# Substitutions in a minibinder against an AbiTii domain-containing protein

Our target is the AbiTii domain-containing protein from Arhodomonas sp. KWT.

Target sequence: MACVIAEIRDEAQSGGRVAPLVQRAVLLATVLRTRHTLDWLKTELNGYAHDATLPDYRRGDGGVLIAWRPGDGWIQAPISPAMASRLSHFELRTGVEDLETQIEEQGPRGAARMEFDGDELAALQQEARLDTRLSLALPQTAIPTVLETVRQGLIAWADAMLEAGVEGEGSAFSREERTLAEPVDEDFHNLVETAAEHARAQVAASSSRRRGFFSRLFAG

Starting binder: MIDFSKYKNADDADEDKDDFAIALVLGGKIYAIEMKIDDKFHIVSIKSIEEAEEIAEKNGLELYVEED

A model of the two together, with the target as the first chain:
Amino acid sequence: MACVIAEIRDEAQSGGRVAPLVQRAVLLATVLRTRHTLDWLKTELNGYAHDATLPDYRRGDGGVLIAWRPGDGWIQAPISPAMASRLSHFELRTGVEDLETQIEEQGPRGAARMEFDGDELAALQQEARLDTRLSLALPQTAIPTVLETVRQGLIAWADAMLEAGVEGEGSAFSREERTLAEPVDEDFHNLVETAAEHARAQVAASSSRRRGFFSRLFAG
Amino acid sequence: MIDFSKYKNADDADEDKDDFAIALVLGGKIYAIEMKIDDKFHIVSIKSIEEAEEIAEKNGLELYVEED
């Protein structure tokens, strides 16, 4: 019978939903008293406070300002290139459950939107000389990059824990296993950085491979 | 709302000598119970302090609370 750490790794590797895996990992990080791991898991599960520093995998510069046009729906806002560039920055602060739900409702090819608060919206409407609804369309890679980073982080964490000798029996662990978990927890930031690099590469490769195939079919 | 004055704080548990149960709180809500039984630490997801009380009583453990 596989231990819970190995079950999380295996399910993550086979494409299981990220939010439930994070919830299970929170329990394990709690019982093992691994503070750095636990803090990251809780924050990724629940989201980042408005004033918290976001990790790089939750930020980017590919947002596109879109405007609502009656009859046509969302269209790219007719703004200057300088304004478009300035407004391209996006930040994903909500937890992985919200992000996973959002991508499931829109499908893997759908685009998510960021809303503006009322004061920010009014200022944008005035600057753009538009009185319609405005949103920021996110790149299709934005949410997948976060979810894949967390997935890869869980895999790396589970591998590191098992290599250190932290296996447990179900959700039960010895005091010795708590001690063995400490070096993994102390290095946890490096595990996440590596996971983010892998996630970016995987998401980019998946997108590029599909576009290349599709382009050749239509071009040729 | 949980009235934490009703319960002993987890800092008062002697983890080296006694078996115990700790209800774990996040954002004012119970999310798990940790139990030390026979030199092993167990964790179970729960949704209420009433569940924690039931589990602790069933296992003969004194119940503590740890706030986030």

Every structure and outcome here is computed rather than measured.

## Serine in place of Glu15, tryptophan in place of Tyr31

This variant is predicted to bind about as well as the starting design, which remains our incumbent. The binder's loop position 15 loses its salt bridge to target Arg178. Its Trp31 trades a hydrogen bond with target Thr30 for broader helix packing, so gains and losses may cancel.

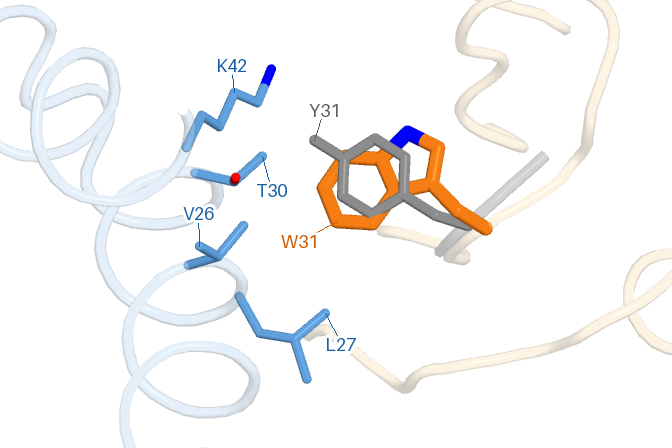
Tryptophan (orange) in place of Tyr31 (gray), with target Val26, Leu27 and Thr30 in blue. Only one of the repeated predictions is pictured each time, with dashes for its possible hydrogen bonds; only those that persist from model to model count as bonds in the text.

## Histidine in place of Phe41, arginine in place of Glu66

Predicted binding deteriorates sharply versus the incumbent. In the binder's third strand, His41 keeps the backbone hydrogen bond to target Phe173 but no longer rests against Ser174 and Arg175. Binder Arg66 brings positive charge near target Arg33. Either could hurt.

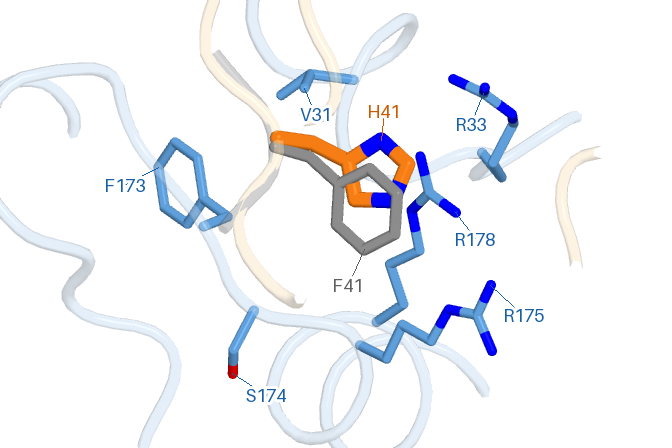
Histidine in place of Phe41, with target Phe173, Arg175 and Arg178.

## Phenylalanine in place of Ala32, aspartate in place of Glu34

Our calculations indicate that these second-strand substitutions strongly disfavor complex formation. The binder shifts, neither new side chain holds a contact, and position 34 loses its salt bridges to target Arg33 and Arg178. Perhaps the ring is too bulky here.

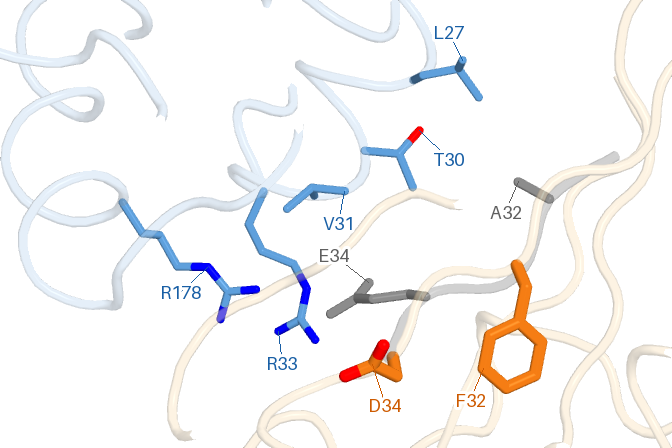
Phenylalanine and aspartate in place of Ala32 and Glu34, with target Leu27, Arg33 and Arg178.

## Glycine in place of Ala32, proline in place of Ile43

This mutant is classed as affinity-enhancing in the predictions and becomes the incumbent. Isoleucine lay against target Leu27, Thr30 and Val31; proline meets Leu27, Leu28 and Phe173. Its compact ring may suit this hydrophobic patch, while glycine, which only grazes the target, may make room. We cannot separate their contributions.

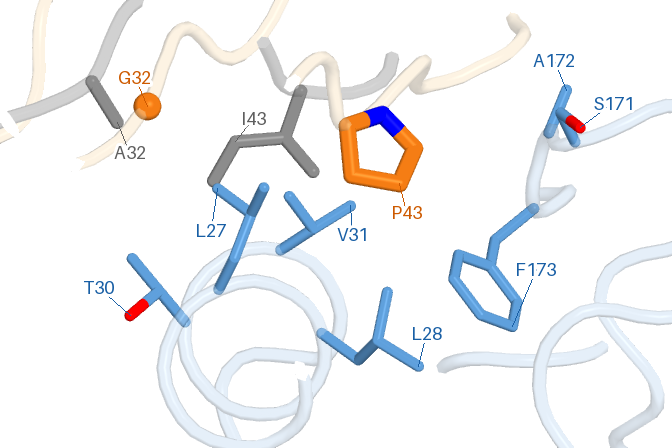
Glycine and proline in place of Ala32 and Ile43, with target Leu27, Leu28 and Phe173.

## Tryptophan in place of Lys40, aspartate in place of Phe41

We label this pair affinity-reducing in the model. Binder Trp40 spreads along the target loop around Ala172, and Asp41 forms salt bridges with target Arg175 and Arg178. Those gains apparently cannot replace the phenyl ring's packing against target Val31, Ser174 and Arg178.

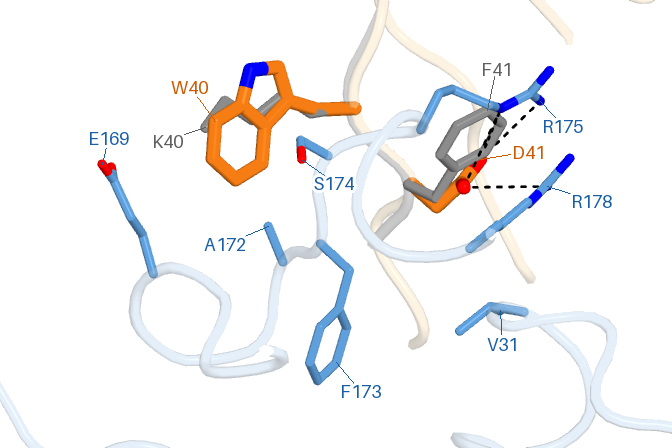
Tryptophan and aspartate in place of Lys40 and Phe41, with target Ala172, Arg175 and Arg178.

## Arginine in place of Glu15, leucine in place of Phe41

These substitutions in the binding region are expected to disfavor binding. Binder Arg15 exchanges salt bridges with target Arg33 and Arg178 for likely repulsion from Arg33. Leucine is hydrophobic but misses target Arg175 and Arg178, whose side chains may prefer a flat aromatic face.

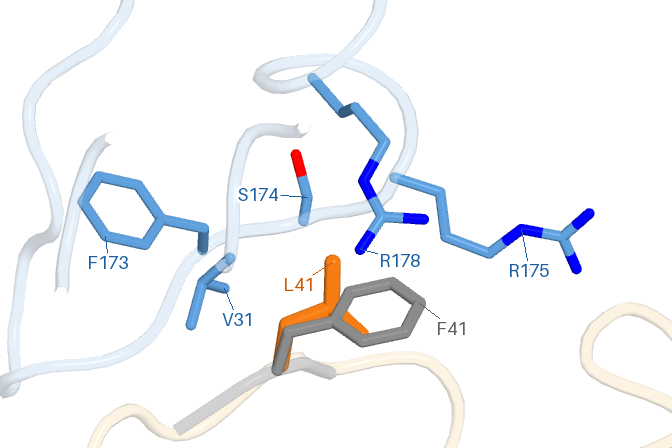
Leucine in place of Phe41, with target Val31, Phe173 and Arg178.

## Glutamine in place of Glu15, alanine in place of Leu26

The variant is predicted to bind about as well, so the incumbent stays. Binder Gln15 offers a hydrogen bond to target Arg33 instead of salt bridges, and the small alanine scarcely reaches target Lys42. Neither original side chain seems essential.

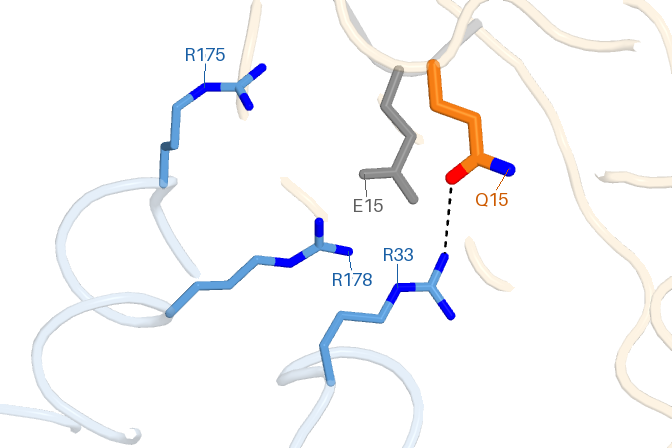
Glutamine in place of Glu15, with target Arg33, Arg175 and Arg178.

## Glutamate in place of Asp16, asparagine in place of Phe41

Modelled binding falls below the incumbent's. Binder Glu16 preserves the loop's salt bridge to target Arg175, so suspicion falls on asparagine. Small and polar, it keeps the backbone hydrogen bond but gives up packing against target Ser174, Arg175 and Arg178.

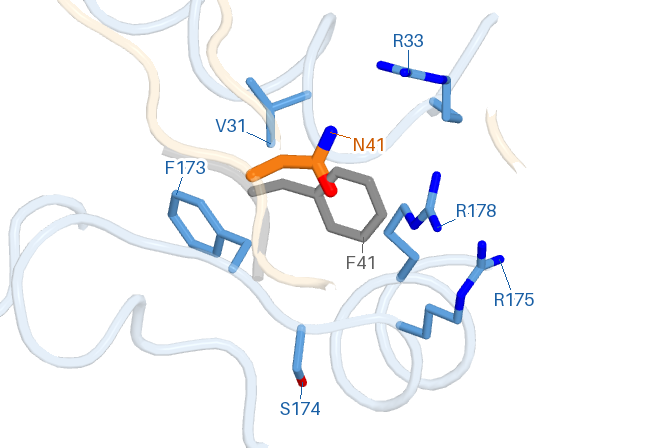
Asparagine in place of Phe41, with target Phe173, Arg175 and Arg178.

## Phenylalanine in place of both Gly32 and Val44

Our calculations show this pair strongly disfavoring the complex. Binder Phe32 gains contact with target Leu27 and Thr30, while binder Phe44 remains peripheral. But the binder's Pro43 loses target Leu28 and Phe173, suggesting that bulk at position 32 unseats it.

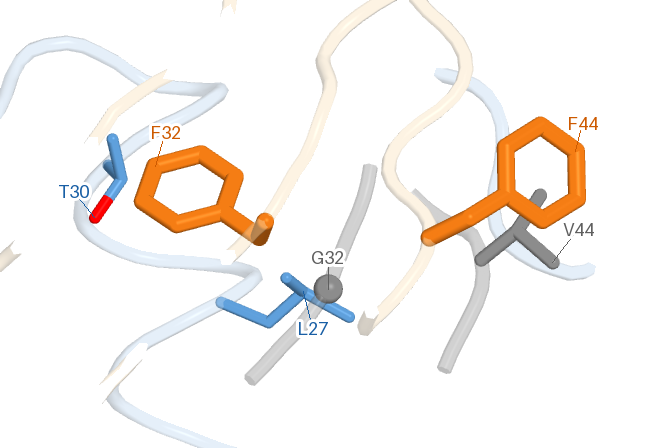
Phenylalanine in place of Gly32 and Val44, with target Leu27 and Thr30.

## Asparagine in place of Gly27, aspartate in place of Glu34

The predicted classification is affinity-enhancing, and we carry both substitutions forward. Binder Asn27 hydrogen-bonds to target Asn46 from a loop position that had no stable contact. The shorter acid still reaches target Arg33 and Arg178, and binder Glu66 gains a salt bridge to Arg33. Aspartate fared badly alongside binder Phe32, so its surroundings seem to matter.

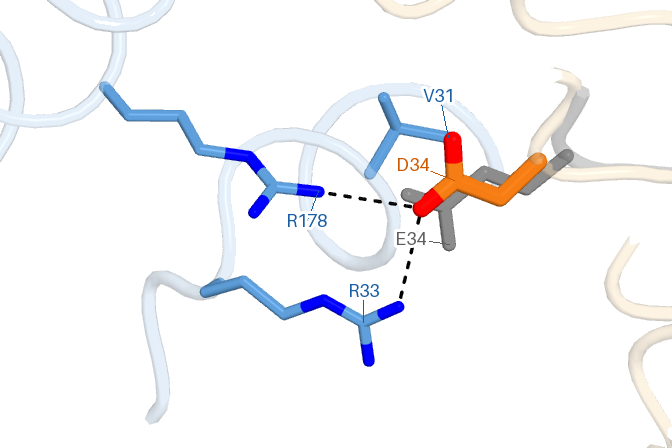
Aspartate in place of Glu34, with target Val31, Arg33 and Arg178.

## Asparagine in place of Glu15, serine in place of Pro43

We mark this trial as strongly reducing predicted affinity. No reliable bound arrangement emerges, so contacts cannot explain it. Since binder position 15 has tolerated neutral polar residues, losing proline's nonpolar packing is the likelier cause.

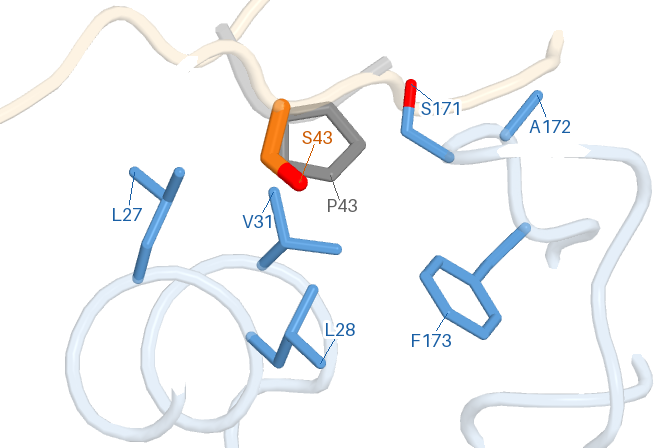
Serine in place of Pro43, with target Leu27, Leu28, Val31 and Phe173.

## Tyrosine in place of Glu15, leucine in place of Pro43

These interface substitutions heavily disfavor computed binding. Binder Tyr15 loses the salt bridge to target Arg178. Leucine keeps the helix contacts and adds backbone hydrogen bonds to target Ser171, but loses Phe173. Proline's shape may matter more than hydrophobicity alone.

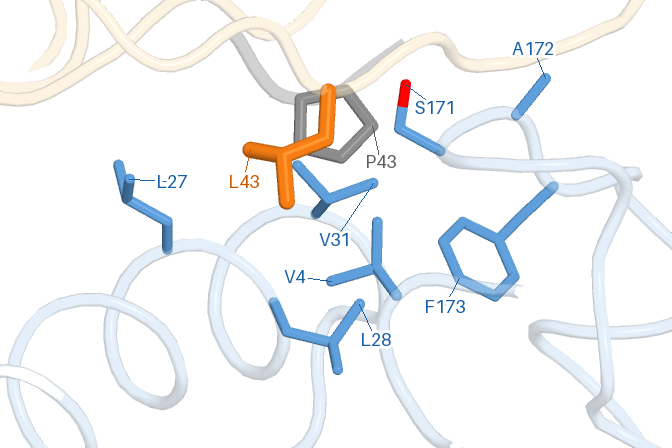
Leucine in place of Pro43, with target Leu28, Ser171 and Phe173.

## Tryptophan in place of Tyr31, methionine in place of Ser45

This variant is predicted to bind worse. Methionine reaches target Arg24 and Leu27, but tryptophan drops the hydrogen bond to Thr30, and the binder's Asp34 and Glu66 lose their salt bridges. Tryptophan was tolerated earlier, so the combined bulk may be responsible.

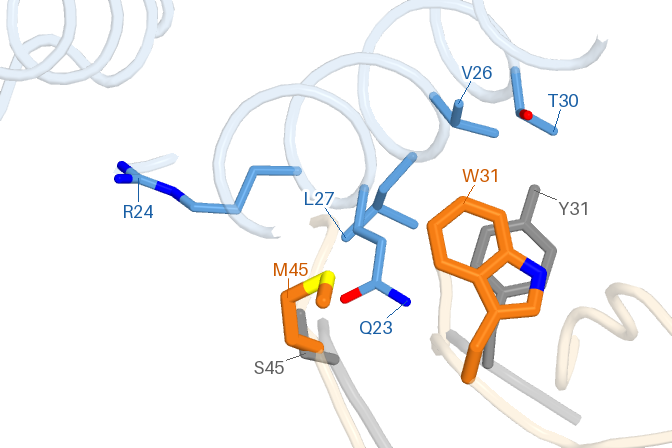
Tryptophan and methionine in place of Tyr31 and Ser45, with target Arg24, Leu27 and Thr30.

## Glutamate in place of Asp34, leucine in place of Asp68

Expected binding weakens relative to the incumbent. Glutamate keeps aspartate's partners. The binder's terminal Leu68 settles against target Thr30, while its Tyr31 loses both packing and the hydrogen bond to that threonine, possibly through competition.

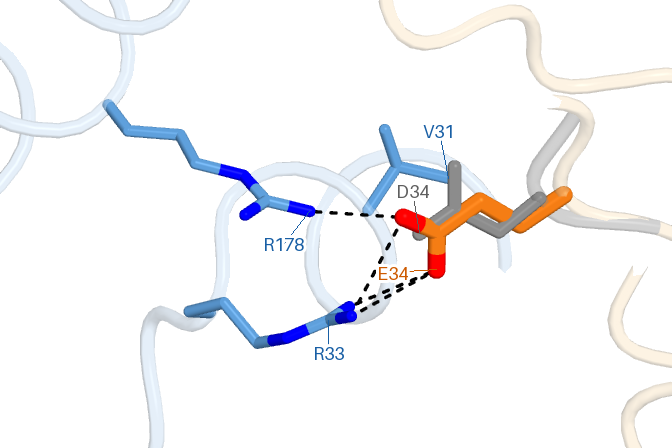
Glutamate in place of Asp34, with target Val31, Arg33 and Arg178.

## Glutamate in place of Asp34, leucine in place of Glu66

Our calculations indicate that this pair disfavors complex formation. Uncharged leucine cannot keep the fourth strand's salt bridge to target Arg33, and binder Pro43 loses target Val31. Both returns to glutamate hint that the shorter acid fits better here, though neither isolates it.

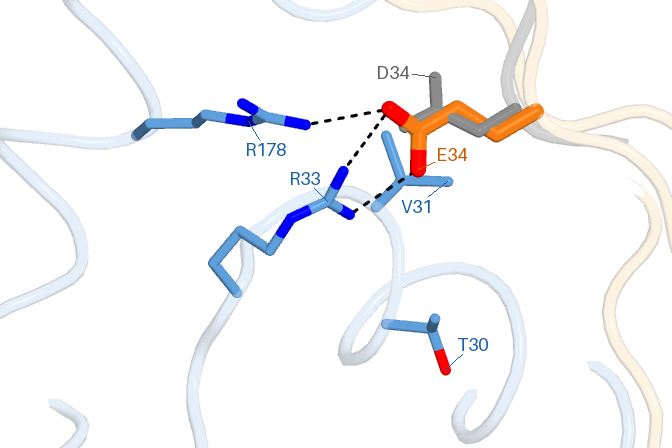
Glutamate in place of Asp34, with target Thr30, Val31, Arg33 and Arg178.

## The resulting design and the target's preferences

The best design overall carries asparagine in place of Gly27, glycine in place of Ala32, aspartate in place of Glu34 and proline in place of Ile43. It is predicted to bind far better than the start, with a confidently modelled interface.

Final binder: MIDFSKYKNADDADEDKDDFAIALVLNGKIYGIDMKIDDKFHPVSIKSIEEAEEIAEKNGLELYVEED

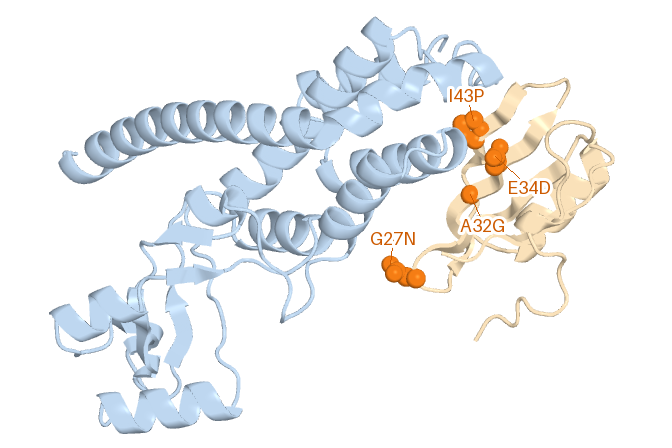
The final complex, with the target pale blue, the binder pale orange and substituted side chains as orange spheres.

So what does this target want? The predictions favor a binder strand whose backbone pairs with target Phe173, carrying phenylalanine at 41 against target Arg175 and Arg178, and proline at 43 against target Leu27, Leu28, Val31 and Phe173. Glycine at binder position 32 accompanies that proline.

Around this core, they favor acids at binder positions 16, 34 and 66 facing the target's arginines, and hydrogen bonds from binder Tyr31 and Asn27 to target Thr30 and Asn46. Binder positions 15 and 26 appear more forgiving.

They argue against replacing the binder's Phe41 or Pro43, adding bulk at 32, or putting positive charge near target Arg33. Because substitutions came in pairs, each preference is an inference, but new contacts repeatedly fail to pay for disturbing established ones.